# Side-chain swaps in a minibinder against a VbhA antitoxin domain

The starting design is a helical minibinder of 81 residues that lays its third helix along a helical face of the target, an antitoxin VbhA domain-containing protein.

Target sequence: MLGAKMNITMLRRAVRLRIDAILEQANEDDRLYEKGVADGYIAALVDFKGLSAIEGVSMTEDAKQAYLKQ

Starting binder: KSKELALRRIEEFLKKNGISPEVIKEVMAEFERKVDEIIADIKRRAPDMGEEEEDELIDRVIELYGEVLGKAIYLQKRLNQ

Predicted structure:
């Protein structure tokens, strides 16, 4: 596998946008769906794009907090 | 070869996230078709899937990971109701 690595700033920005999508949802089902999408994206970045596992856990916690904020 | 690896990784990802086998079976069928579409699209432009095309496949499959997990969580919630 020869995937090109995004720099860490780009990866963090992409994740933040997915987490923000959670906050935009008005109902519980859509919020849960978007949290799953954010979690999936974070996990994929750890697996394939060089995001550290420690940072991945931190970002997953951020997604959980965004989901709970409503 | 590349398709089979991608699908295996999606399935393992869903199991890691606690998705039941029943829901995995349903979502995997849908996402296999999406992976087939991505591969067909790439092959129309470059029939020999070289290094660059496999990288594109992986990038597009990564975008599916979020969608597949989000849908799986939603379906699992609906089954539990």
């Amino acid at each position: 596998m020869l995937g090109a690595k995004m720099n860490i700033t780009m990866l963090r920005r992409a994740v933040r946008l997915r987490i923000d999508a959670i906050l935009e949802q008005a109902n519980e089902d859509d919020r849960l769906y978007e949290k799953g999408v954010a979690d999936g994206y974070i996990a994929a970045l750890v697996d394939f794009k060089g995001l550290s596992a420690i940072e991945g856990v931190s970002m997953t916690e951020d997604a959980k907090q965004a989901y709970l904020k409503q | 070869k590349s398709k089979e690896l991608a699908l295996r990784r999606i399935e393992e990802f869903l199991k890691k996230n606690g998705i039941s086998p029943e829901v995995i079976k349903e979502v995997m069928a849908e996402f296999e078709r999406k992976v087939d579409e991505i591969i067909a699209d790439i092959k129309r432009r470059a029939p020999d899937m070289g290094e660059e095309e496999e990288d594109e496949l992986i990038d597009r499959v990564i975008e599916l990971y979020g969608e597949v997990l989000g849908k799986a969580i939603y379906l699992q919630k609906r089954l539990n109701q």

All structures and effects described here come from computational prediction, and none has been measured.

At one end of helix 3, binder I58, I62 and Y65 gather around target F48, while binder D59 forms a salt bridge with target K49. In the middle, binder L69 lies over target G36, D39 and G40. At the other end, binder I73, Y74 and K77 meet the patch formed by target D29 and L32. Helix 1 contributes F13, against target G40 and A43.

Each mutant is made from and compared with the reference, the best design so far.

## 1. D to M at position 55

Swapping D to M at position 55 leaves predicted binding essentially unchanged. The aspartate on helix 3 only grazes target G3. Methionine rests against it more fully, to no evident benefit, and the starting design remains the reference.

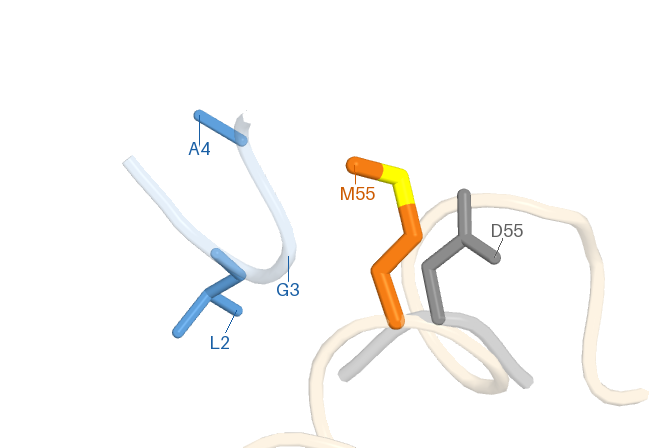
D to M at position 55, with the old side chain in gray, the new one in orange and target L2, G3 and A4 in blue. Each close-up shows one of several predicted models, with close polar atoms joined by dashes; the description keeps to bonds found in a majority of the models.

## 2. I to Y at position 73

With I to Y at position 73, the modelled interface improves greatly. Isoleucine reaches only target L32. Tyrosine keeps that contact, extends along target K35, G36 and D39, and hydrogen bonds to D39. Glycine leaves an open patch on a helix surface, and the ring probably covers it while delivering its hydroxyl to the carboxylate. Elsewhere, binder V61 picks up target F48 and binder Y65 picks up target D47. This mutant becomes the reference.

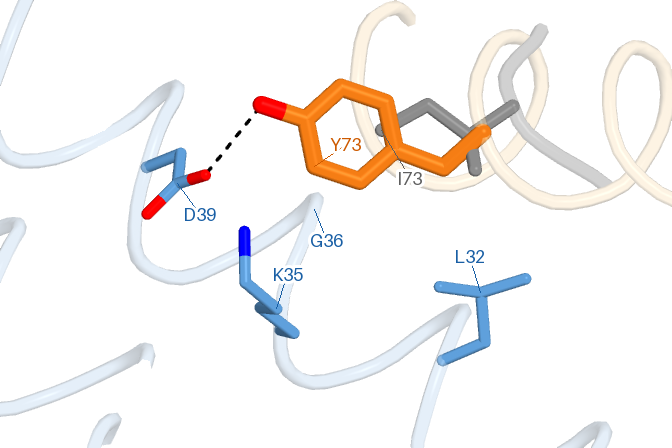
I to Y at position 73, beside target L32, K35, G36 and D39.

## 3. E to D at position 67, Y to G at position 73

Combining E to D at position 67 with Y to G at position 73 sharply reduces predicted binding. Either acid at 67 just brushes target Y33, whereas glycine at 73 gives up the ring's packing and hydrogen bond, retaining only a faint touch on target L32. The missing tyrosine is the likelier cause, though the swaps are not separated. Neither is kept.

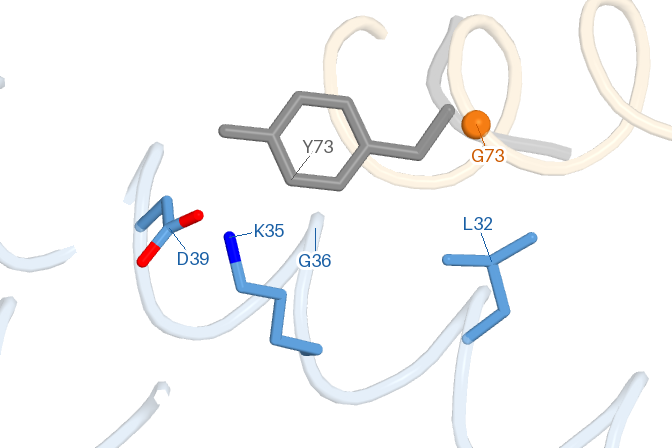
Y to G at position 73, with target L32, K35, G36 and D39.

## 4. R to L at position 9, Y to I at position 73

Predicted affinity decreases steeply with R to L at position 9 and Y to I at position 73. On helix 1, leucine trades the arginine's salt bridge to target D47 for contact with target F48. Isoleucine at 73 again reaches only target L32, and binder Y65 loses target D47. Undoing the swap of mutant 2 could explain the whole drop, so the leucine's effect is unknown. The reference stands.

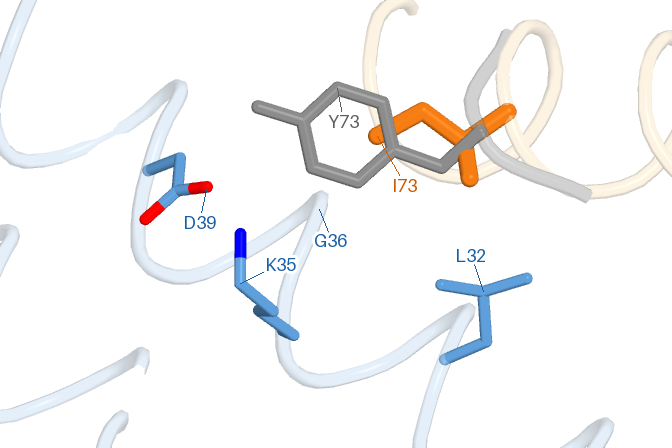
Y to I at position 73, facing target L32, K35, G36 and D39.

## 5. G to H at position 66

The modelled interface deteriorates severely on swapping G to H at position 66. This glycine, midway along helix 3, sits lightly against target G36, V37, G40 and Y41. With histidine, the binder cannot be placed reliably, so there are no new contacts to read. The helices probably approach too closely to admit a ring, and glycine stays.

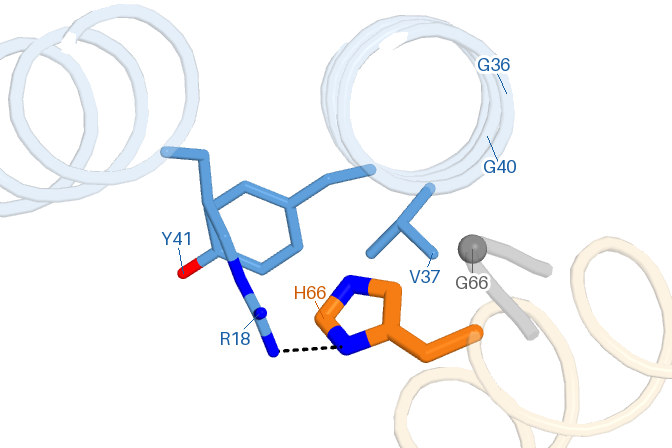
G to H at position 66, among target R18, G36, V37, G40 and Y41.

## 6. I to V at position 58

I to V at position 58 makes little difference to predicted affinity. Both branched hydrophobic side chains lean on target F48, suggesting that isoleucine's extra carbon is dispensable. The reference keeps I58.

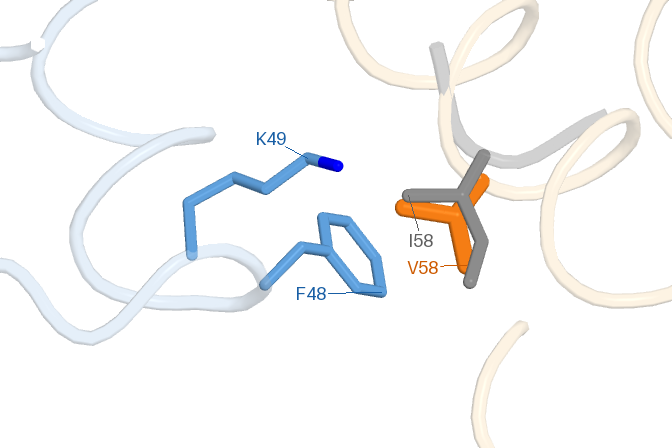
I to V at position 58, near target F48 and K49.

## 7. R to N at position 9

Predicted binding is improved by R to N at position 9. Both residues lie against target D47, but a hydrogen bond replaces the salt bridge. An exposed ion pair often yields little net energy, and the shorter asparagine may cost less to hold in place. N9 is carried forward.

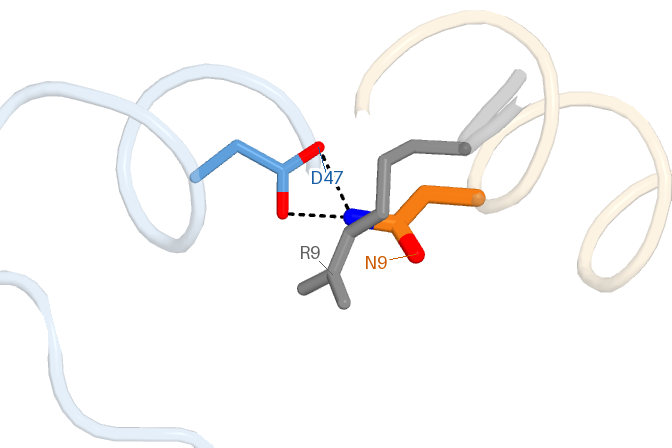
R to N at position 9, opposite target D47.

## 8. I to V at position 42, L to K at position 69

When I to V at position 42 accompanies L to K at position 69, predicted binding is greatly reduced. In the reference, I42 on helix 2 makes no consistent target contact, while L69 covers target G36, D39 and G40. The mutant has no dependable docked arrangement. Burying a charge against the glycines is a plausible cause, even with D39 nearby, but valine could also disturb the binder's fold. Both swaps are dropped.

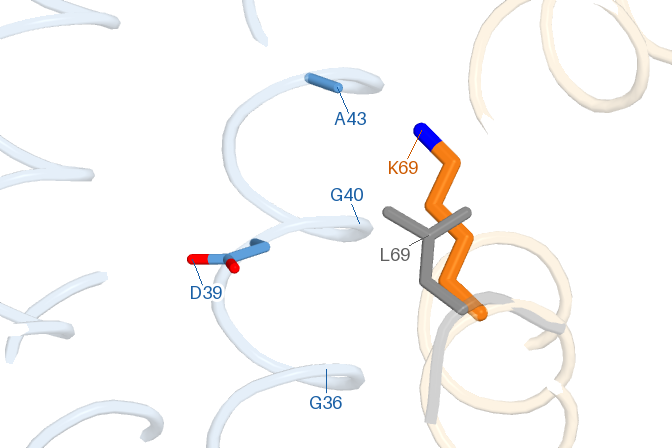
L to K at position 69, with target G36, D39, G40 and A43.

## 9. N to Y at position 9, I to K at position 58

This mutant pairs N to Y at position 9 with I to K at position 58, and the modelled interface deteriorates markedly. Tyrosine still touches target D47 but lacks the hydrogen bond, and lysine lets go of target F48. Binder V61 also loses F48, and binder Y65 loses its packing and hydrogen bond to D47. This end of the interface appears to loosen, though neither swap can be blamed alone. The reference is retained.

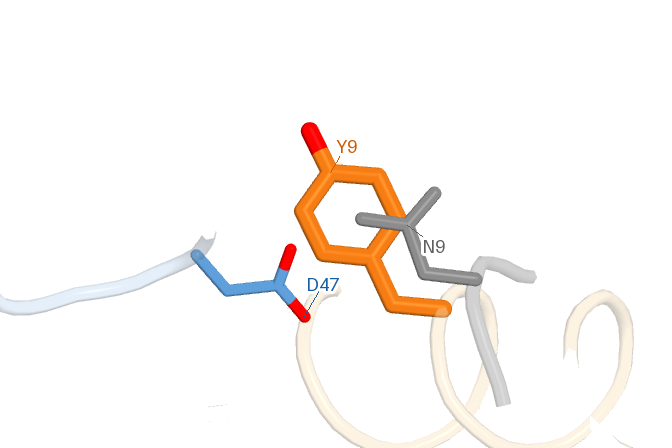
N to Y at position 9, next to target D47.

## 10. E to Q at position 67

After E to Q at position 67, predicted binding is about the same. Acid and amide both skim target Y33, so the charge seems to matter little here. E67 stays.

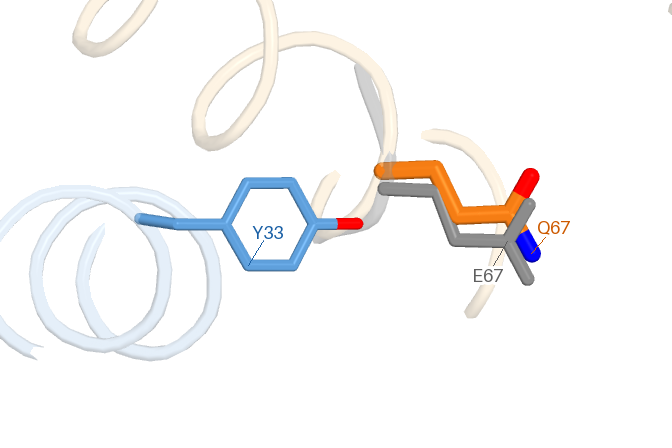
E to Q at position 67, alongside target Y33.

## 11. I to V at position 62

Predicted affinity holds roughly steady with I to V at position 62. Valine no longer reaches target K49 but keeps target Y41, A44 and F48, which presumably supply the useful hydrophobic packing. The reference keeps isoleucine.

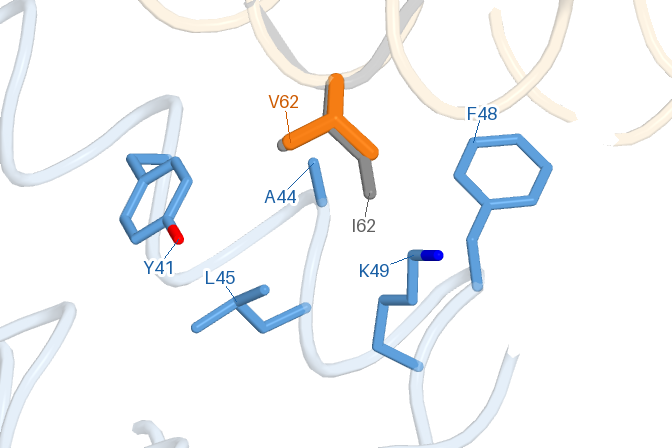
I to V at position 62, amid target Y41, A44, L45, F48 and K49.

## 12. F to L at position 13

Swapping F to L at position 13 increases predicted affinity. In the reference, the phenylalanine lies against target D39; leucine settles on target A43, a more natural partner for a hydrocarbon. Binder L5 gains target F48, while binder V61 loses it and binder L69 loses target D39. The benefit may reflect a reseating of helix 1 more than any single contact. This is the new reference.

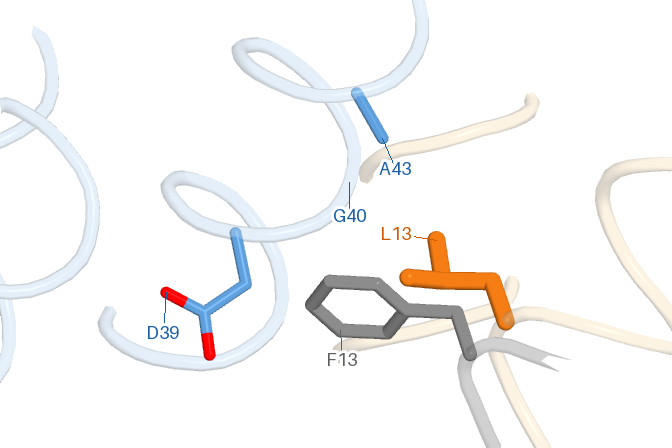
F to L at position 13, by target D39, G40 and A43.

## 13. E to I at position 52

E to I at position 52 leaves predicted binding effectively unchanged. Neither side chain, early in helix 3, engages the target consistently, so the added hydrophobic surface apparently has no partner. The swap is not kept.

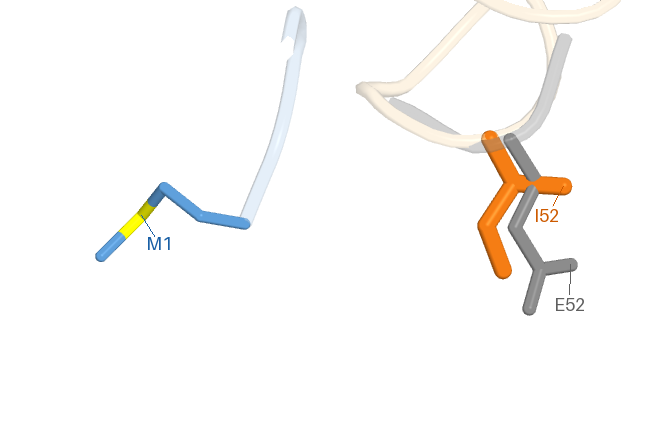
E to I at position 52, shown with target M1.

## 14. N to E at position 17

The modelled interface fares about equally with N to E at position 17. Asparagine on helix 1 has only glancing contact with target D39. Glutamate puts a like charge near it, and binder L13 loses target A43. Both look unfavorable, so the contacts do not explain the tolerance. N17 remains.

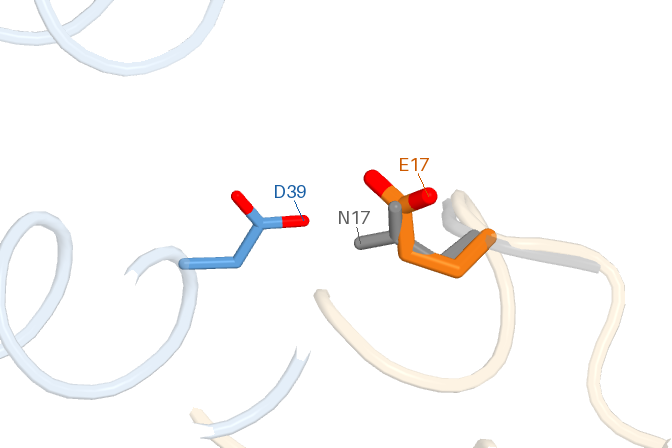
N to E at position 17, near target D39.

## 15. G to I at position 66

With G to I at position 66, predicted affinity decreases sharply. Isoleucine presses on target V37 and Y41, which glycine only brushes, and binder V61 regains target F48. However, binder L5, L13 and Y65 lose target F48, A43 and G40, respectively. As suspected for histidine, the bulk probably wedges the helices apart. The reference keeps glycine.

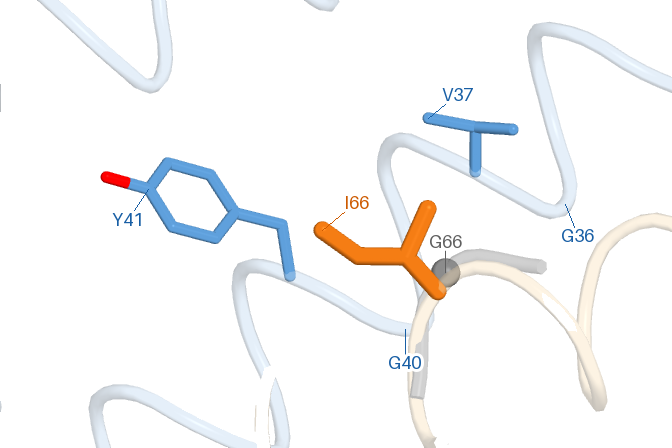
G to I at position 66, opposite target G36, V37, G40 and Y41.

## 16. I to F at position 10, Y to I at position 74

Together, I to F at position 10 and Y to I at position 74 improve the modelled interface. Neither residue at 10, on helix 1, has a lasting target contact. At 74, tyrosine meets only target D29, whereas isoleucine also reaches target L32 and Y33. Binder L69 regains target D39, and binder L5 loses target F48. Broader hydrophobic packing at 74 is a reasonable explanation, but F10 could act through the binder's own packing. Both swaps are kept.

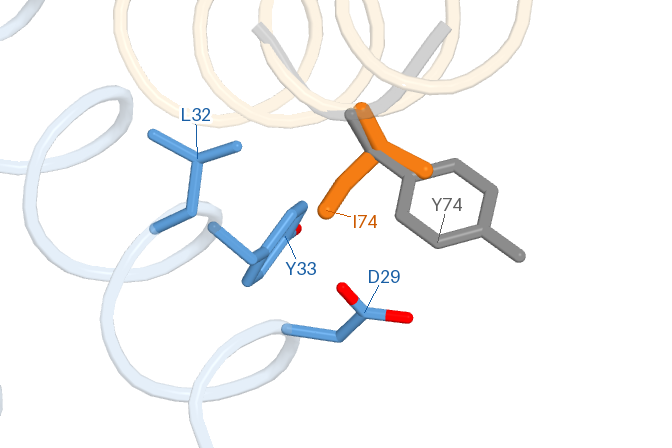
Y to I at position 74, with target D29, L32 and Y33.

## The best design and what the target wants

Mutant 16 is the best overall, with predicted binding greatly improved over the start. It carries N9, F10, L13, Y73 and I74.

Final binder: KSKELALRNFEELLKKNGISPEVIKEVMAEFERKVDEIIADIKRRAPDMGEEEEDELIDRVIELYGEVLGKAYILQKRLNQ

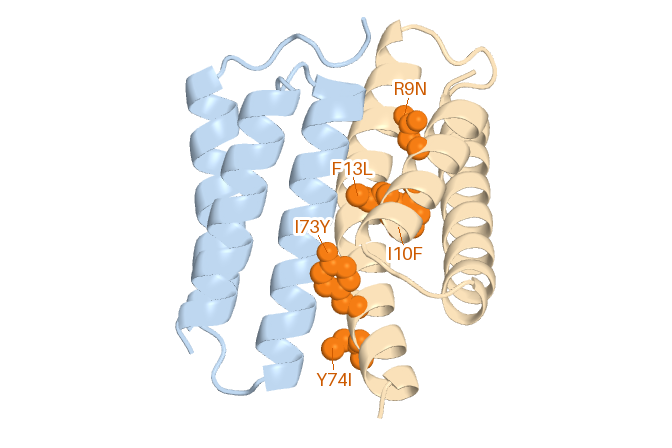
The whole final complex, with the target in pale blue, the binder in pale orange and side chains that differ from the start as orange spheres.

The predictions favor a close fit of helix 3 against target G36 and G40, with glycine at binder position 66, leucine at 69 and tyrosine at 73, hydrogen bonded to target D39. Around target F48, they favor hydrophobic binder residues at 58, 61 and 62, with valine tolerated at either 58 or 62, and binder Y65 reaching target D47. Binder D59 and K77 flank the interface with salt bridges to target K49 and D29, although these two, like V61 and Y65, are never varied.

On helix 1, the predictions prefer asparagine to arginine at 9 and leucine to phenylalanine at 13. Binder I74 and F10 are supported only as a pair. The clearest things to avoid are bulk at 66 and loss of the tyrosine at 73. Lysine at 58 or 69 also looks unfavorable, though each is seen only alongside another swap.